The target is an Activator of Hsp90 ATPase homologue 1/2-like C-terminal domain-containing protein from Actinomycetes: MDTEFDRIEREITIDAPAERVWSLVSEPGWFGNNREITAHRIERDGDMSYVYDPTHGKFAFRTVALDEPHYAAFRWHIDADDPNSSSTLIEFWVTPADSGVVLKVAESGFASLSEPEVNRRARYDDHTEGWTIELELARDHLAEAGARA

The starting design is a 93-residue minibinder: EEEEEIEEDIEEAEKLFDSFLDFMARNSAGDPAGAREEAARYYQRLQQIQERVREALERSSSEGAKELRKKFRSIRFVFKVLFRRFLRLLRRQ

Predicted structure:
């Protein structure tokens, strides 16, 4: 019953080759953007990546899988200063389409996060809106860059 | 002493959050540019509180301070989410 807000799924078609989509989505935290896809400062420690953004702050991701060019998965920890903190699972799929590829994202485990219920709901709502925005940014960025590659 | 500083900062953040809720309720229409500017000032004040909390935590590693850090992080996260949603709402108008 309490798992109603546990999983987000979104997808978008991108007019770009799978390899270019992969080069973006295989980077931990590529989706920490403000209006456009930007490069991020990343500090790595084993399977952990600490991503820094001037607008959004520090994020901590644990790489779970990198199956190039079609599947990447990361854990997104709720406390960037504690790599043992509770996390959601982010999964990306890059699959063929009639024109380009389909990029699908799923983020799951919101209902199990070790934080107050109000925080879990806020995070779910924020990420629901965020994934729509970030996928559109990715589509627009990769289609434009692909024409110039 | 650092714990007392952090507790005071948390109280300040809670009061700021309540004020921000009132502000958003009153400013869902009208001058979007002015509303964006004022919302940004609320968020900037939160960031100033965050910096003070960060500095106090550098001076303390007690279990009490760690728990207060978690409490502040929770407040800050909800504040940030509401701030971003408000900015998106203003762009749609």
């Amino acid at each position: 019953m309490d798992t109603e807000f546990d999983r987000i799924e979104r997808e978008i078609t991108i007019d770009a080759p799978a390899e270019r989509v992969w080069s973006l989505v295989s980077e931990p935290g590529w989706f920490g953007n403000n209006r456009e896809i930007t490069a991020h400062r990343i500090e790595r420690d084993g399977d952990m990546s600490y991503v820094y953004d001037p607008t959004h702050g520090k994020f901590a991701f644990r790489t779970v899988a990198l199956d190039e060019p079609h599947y990447a998965a990361f854990r997104w920890h709720i406390d960037a200063d504690d790599p043992n903190s509770s996390s959601t699972l982010i999964e990306f799929w890059v699959t063929p389409a009639d024109s380009g590829v389909v990029l699908k994202v799923a983020e799951s485990g919101f209902a199990s996060l070790s934080e107050p219920e109000v925080n879990r709901r806020a995070r779910y709502d924020d990420h629901t809106e965020g994934w729509t925005i970030e996928l559109e940014l990715a589509r627009d960025h990769l289609a434009e860059a692909g024409a110039r590659a | 002493e650092e714990e007392e500083e952090i507790e005071e900062d948390i109280e300040e953040a809670e009061k700021l959050f309540d004020s921000f809720l009132d502000f958003m309720a009153r400013n869902s229409a009208g001058d979007p540019a002015g509303a964006r500017e004022e919302a940004a000032r609320y968020y900037q004040r939160l960031q100033q509180i965050q910096e003070r909390v960060r500095e106090a935590l550098e001076r303390s590693s007690s279990e009490g301070a760690k728990e207060l850090r978690k409490k502040f992080r929770s407040i800050r996260f909800v504040f940030k989410v509401l701030f971003r949603r408000f900015l998106r709402l203003l762009r749609r108008q």

The site is largely acidic, and the binder meets it with its third helix. Binder Arg69 and Arg73 face a target loop carrying Asp79 and Asp81, while binder Arg84, Arg85 and Arg88 face Asp126 and Glu129 on a target helix. In between, binder Ser74, Phe77, Val78 and Val81 lie against target Asn119, Ala122 and Arg123. All structures and binding effects here are computational predictions, not measurements.

Trial 1 is V81L, at a valine resting against target Ala122 and Asp126. The result is likely a far poorer binder than the start, which remains the current lead. No reliable bound arrangement emerges. Leucine branches farther from the backbone than valine, so its shape may not suit this spot.

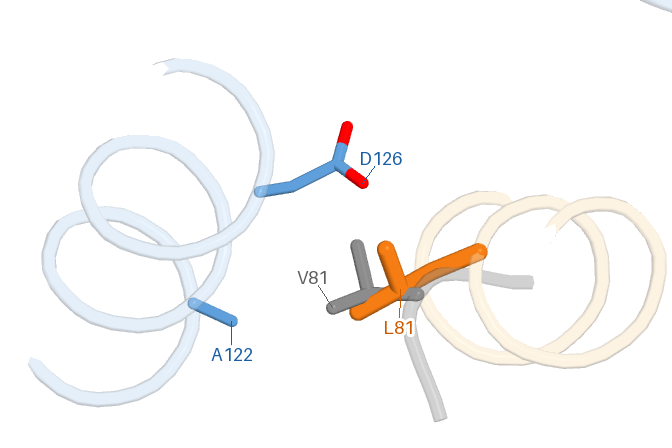
V81L beside target Ala122 and Asp126, with the old side chain gray, the new one orange and target residues blue. Here and below, any dashes link polar atoms that lie close in one sampled model; the discussion ignores those that don't recur across predictions.

Trial 2, R69K/R73Q/R84L/R88N, replaces arginines that form salt bridges with target Asp79, Asp81, Asp126 and Glu129. Carrying these swaps, the binder is predicted to interact far more weakly than the current lead. It cannot be placed with confidence. Losing positive charge opposite an acidic surface is the probable cause, though no single swap can be blamed.

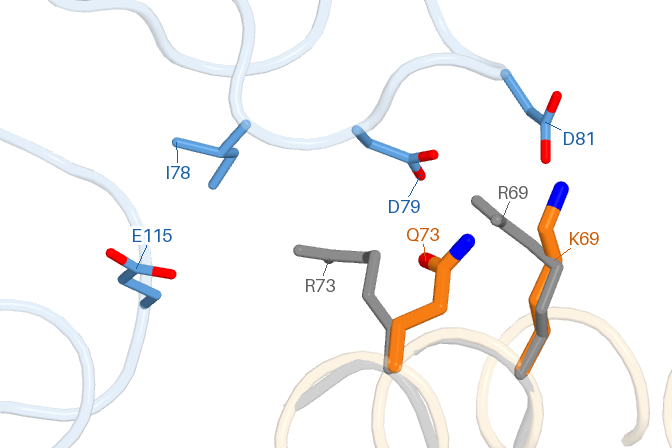
R73Q and R69K laid onto the earlier pose, near target Ile78, Asp79, Asp81 and Glu115.

Trial 3 is A40K/R91N, in the second and third helices, where neither old residue touches the target consistently. The predicted binding verdict: improved, so this becomes the current lead. The pose shifts, with binder Lys40 leaning on target Thr55, and binder Asn91 hydrogen bonding to target Asn34 and resting against Arg35. Binder Tyr43 and Gln50 also reach target His56 and Asp81, while contacts with target Asn119 are lost. A neutral amide may suit the neighborhood of target Arg35 better than another arginine, but the swaps are not tested apart.

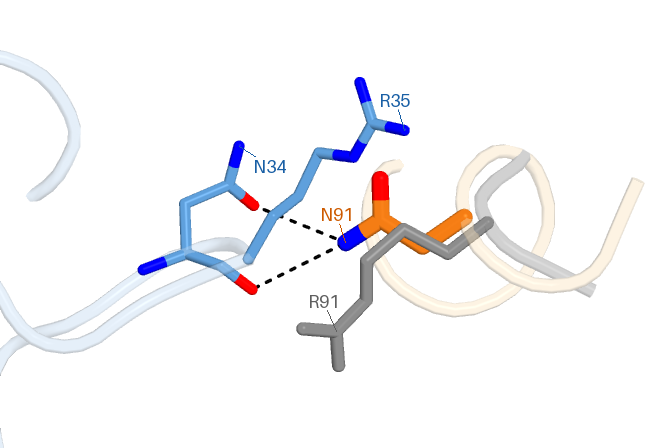
R91N beside target Asn34 and Arg35, with the old binder laid onto the new pose.

Trial 4, Q47H, changes a second-helix glutamine that only grazes target His56 and Gly57. This is likely a poorer binder than the current lead. The histidine finds no lasting partner, and binder Lys40, Tyr43 and Gln50 lose contacts as the pose moves. The cost seems to come from displacing the second helix.

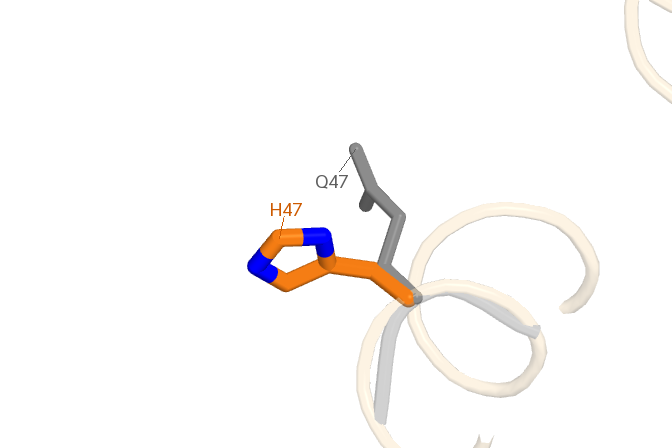
Q47H, with the old binder laid onto the new pose and no target residue near enough to draw.

Trial 5 is V78L, at a valine that no longer holds any steady contact. With it, the modelled interaction is stronger than that of the current lead, and the swap is kept. Binder Leu78 reaches target Asn119, presumably through its extra length. Binder Ser74 regains its backbone hydrogen bond to that residue, although some second-helix contacts go.

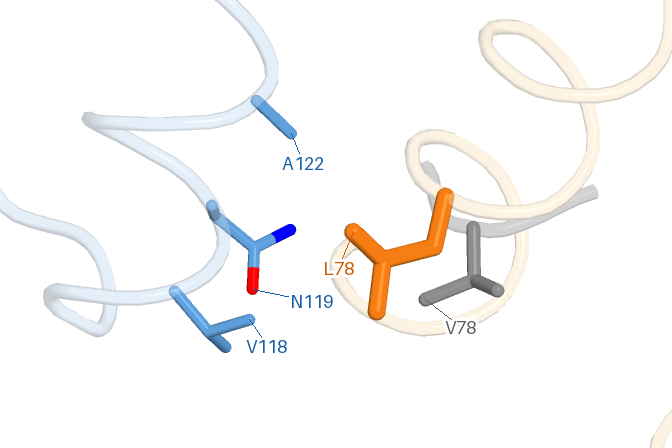
V78L beside target Val118, Asn119 and Ala122.

Trial 6 is R36W/R73Y/F77E/R88F. Binder Arg36 sits near target Arg35, Arg73 pairs with target Asp79, Phe77 covers target Ala122 and Arg123, and Arg88 bridges target Asp126 and Glu129. The computed verdict on binding: much worsened. No dependable pose is found, plausibly because the set removes salt bridges and adds an acid to an already acidic interface.

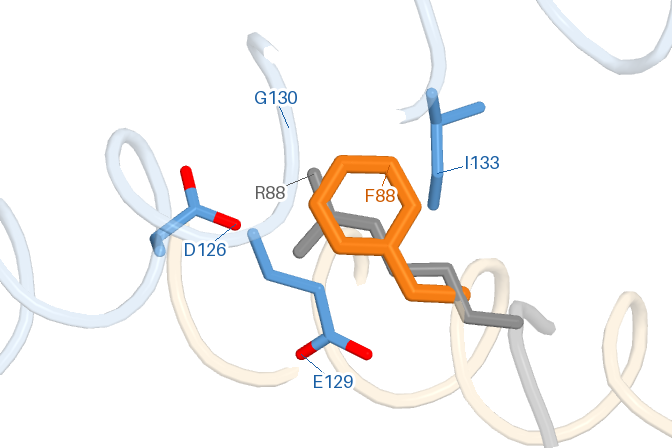
R88F beside target Asp126, Glu129, Gly130 and Ile133.

Trial 7, R84H, replaces an arginine that lies on target His56 and pairs with Asp126. The variant is expected to bind less well than the current lead. Histidine keeps the packing but not the salt bridge, probably because it is shorter and mostly uncharged.

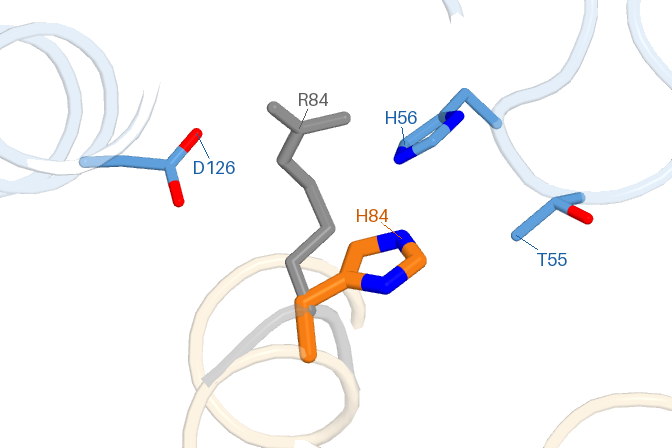
R84H beside target Thr55, His56 and Asp126.

Trial 8 is F83L, where the ring rests on target Thr55. Carrying it, the binder forms a weaker predicted interaction than the current lead. Leucine makes no lasting contact, and binder Lys80 loses a hydrogen bond to the backbone of target His56. The ring's reach appears to matter at this loop.

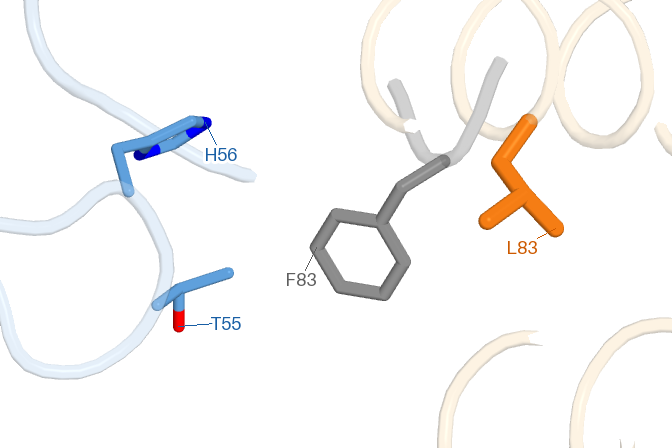
F83L beside target Thr55 and His56.

Trial 9, F77N, removes the ring lying across target Ala122 and Arg123. The predicted verdict: binding improved, making this the current lead. Binder Asn77 hydrogen bonds to the backbone of target Ile78, and binder Gln50, Arg73 and Arg76 gain polar contacts with target Asp81, Asp82 and Asp79, respectively. A small polar side chain may let the binder settle against the acidic loop.

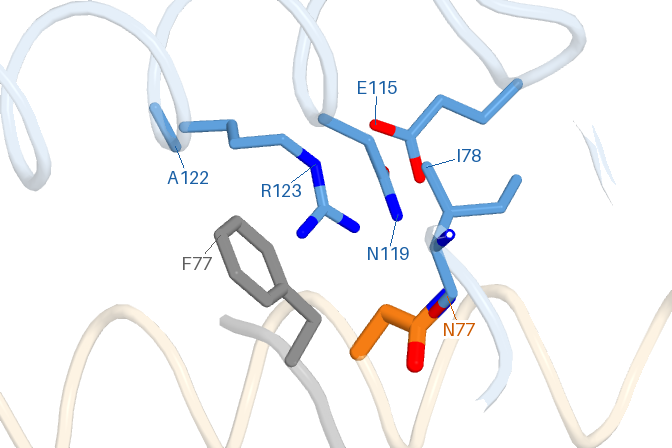
F77N among target Ile78, Glu115, Asn119, Ala122 and Arg123.

Trial 10, F83S, returns to the phenylalanine on target Thr55. This is likely a poorer binder than the current lead. Serine holds no contact, apparently being too short, and binder Tyr43 lets go of target His56. New contacts elsewhere do not compensate.

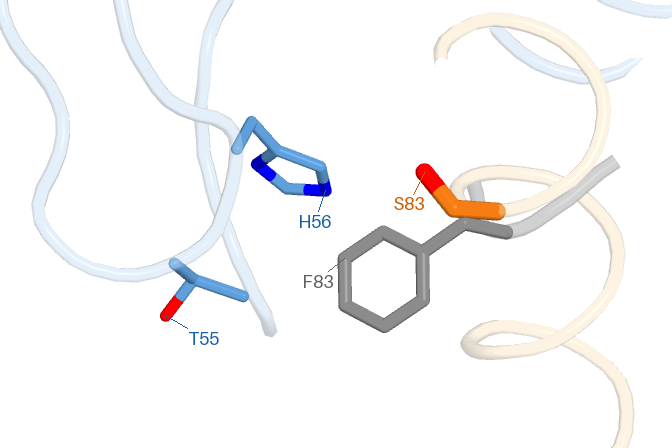
F83S beside target Thr55 and His56.

Trial 11 is Y43E, at a tyrosine that lies against target His56 and hydrogen bonds to its backbone. The predicted interaction roughly matches that of the current lead, and the swap is not kept. Glutamate has no steady partner, but gains such as binder Arg84 touching target Phe59 may offset the loss.

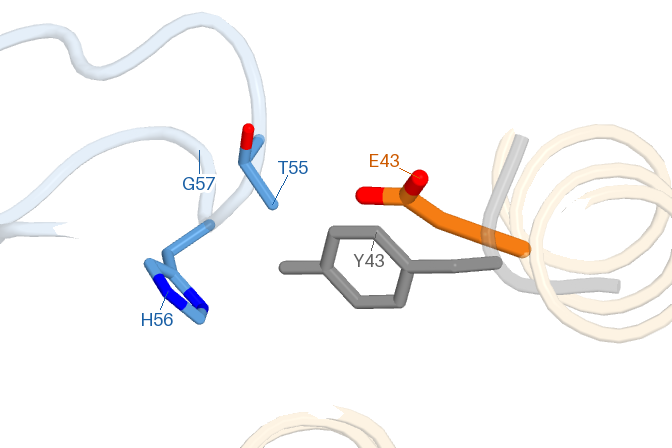
Y43E beside target Thr55, His56 and Gly57.

Trial 12 is N77Y/R92A. Binder Asn77 holds the backbone of target Ile78, while Arg92 just brushes target Ile133. The modelled binding verdict: greatly worsened. The tyrosine lies on target Ala122 and Arg123 as phenylalanine did, the pose shifts, and binder Tyr43 loses target His56. That fits a preference for a small polar residue at position 77, though R92A may contribute.

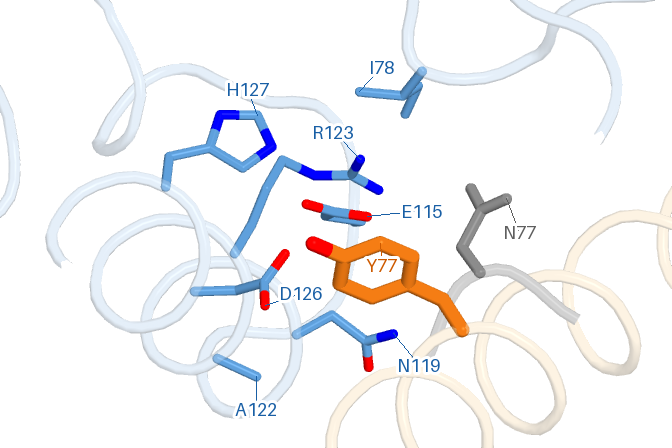
N77Y among target residues including Ile78, Ala122 and Arg123.

Trial 13, R85H, changes an arginine that touches target Asp126 and forms a salt bridge with Glu129. Predicted binding is on par with the current lead, which stays. Histidine touches both acids and hydrogen bonds to target Asp126, perhaps making up for the salt bridge.

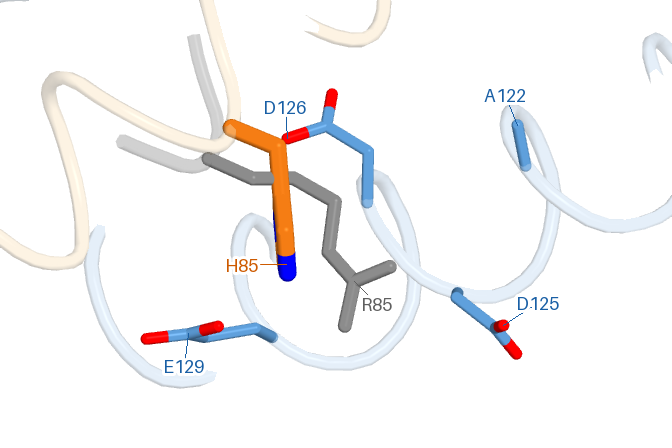
R85H beside target Ala122, Asp125, Asp126 and Glu129.

Trial 14 is S28A/Y43F/S74D/V81I. Binder Ser28 is in a loop with no steady target contact, Tyr43 holds target His56, Ser74 meets target Pro116 and Asn119, and Val81 sits on target Ala122 and Asp126. Carrying these swaps, the binder is predicted to interact more strongly than the current lead, and replaces it.

Binder Ala28 still has no partner, Phe43 keeps the packing without the hydrogen bond, and Asp74 keeps serine's contacts. Binder Ile81 adds target Arg123, while binder Arg73 trades its salt bridges for a hydrogen bond to the backbone of target Ser114. Unlike leucine, isoleucine adds bulk while keeping valine's branch near the backbone, which may help, but the credit cannot be divided.

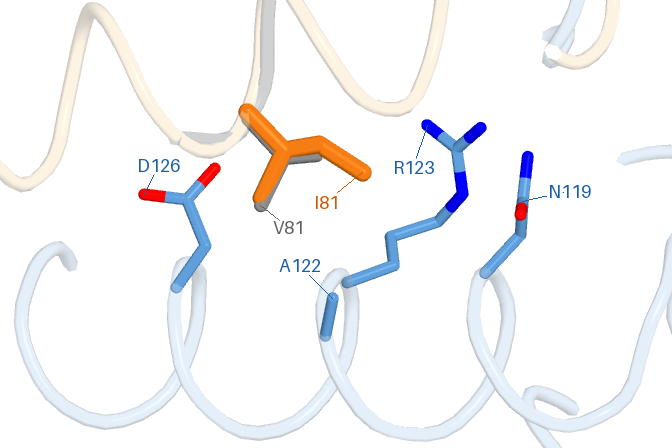
V81I beside target Asn119, Ala122, Arg123 and Asp126.

Trial 15 is R36F/R85G/L87Q/R88E. Binder Arg36 is near target Arg35, Leu87 skims target Asn34, Thr55 and His56, and binder Arg85 and Arg88 engage target Asp126 and Glu129. The predicted binding verdict: much worsened. No convincing complex forms. Glutamate facing acids probably repels them, and glycine may loosen the helix.

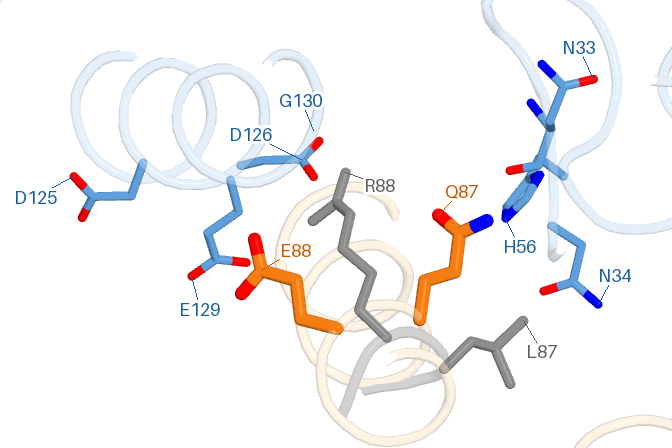
R88E and L87Q laid onto the earlier pose, near target Asn34, His56, Asp126 and Glu129.

Trial 16, F83P, again replaces the ring on target Thr55. This is likely a far poorer binder than the current lead. Proline makes no steady contact, and binder Gln50 and Arg69 lose their bonds to the target's acidic loop. Such distant losses suggest that proline distorts the third helix.

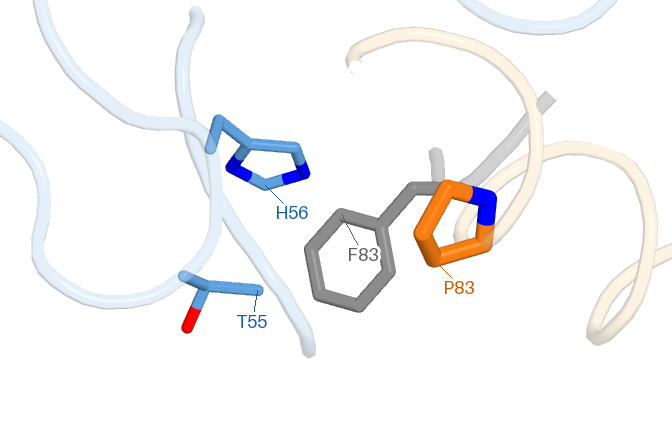
F83P beside target Thr55 and His56.

The best design is therefore the one from trial 14. It carries S28A/A40K/Y43F/S74D/F77N/V78L/V81I/R91N and is predicted to bind far better than the start, with a confidently modelled interface: EEEEEIEEDIEEAEKLFDSFLDFMARNAAGDPAGAREEAKRYFQRLQQIQERVREALERSSSEGAKELRKKFRDIRNLFKILFRRFLRLLNRQ

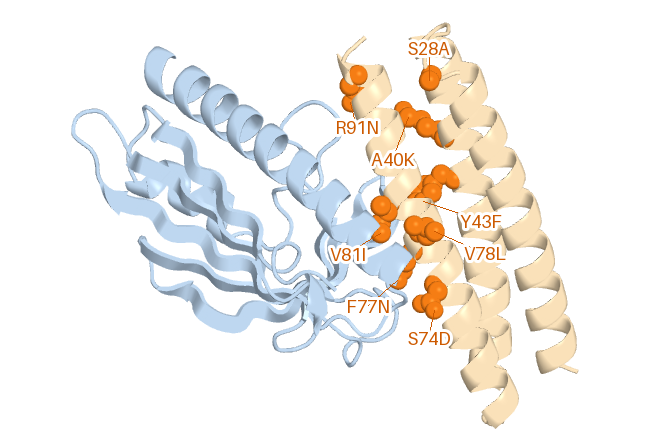
The whole final complex, with the target pale blue, the binder pale orange and side chains that differ from the start as orange spheres.

For this target, the predictions favor an unbroken helix with positive charge opposite both acidic patches. Binder Arg69, Arg73 and Arg76 face the loop around target Asp79, and binder Arg84, Arg85 and Arg88 face target Asp126 and Glu129. Histidine is tolerated at binder position 85 but costs predicted binding at 84.

Along that helix, they favor a small hydrogen-bonding residue at 77, leucine over valine at 78, valine or isoleucine at 81, and phenylalanine at 83. Binder Asn91 suits target Asn34 and Arg35, though its benefit is seen only alongside A40K, and binder position 43 is fairly forgiving. They disfavor removing several interface arginines together, an aromatic ring at 77, leucine at 81, and smaller residues at 83, above all proline.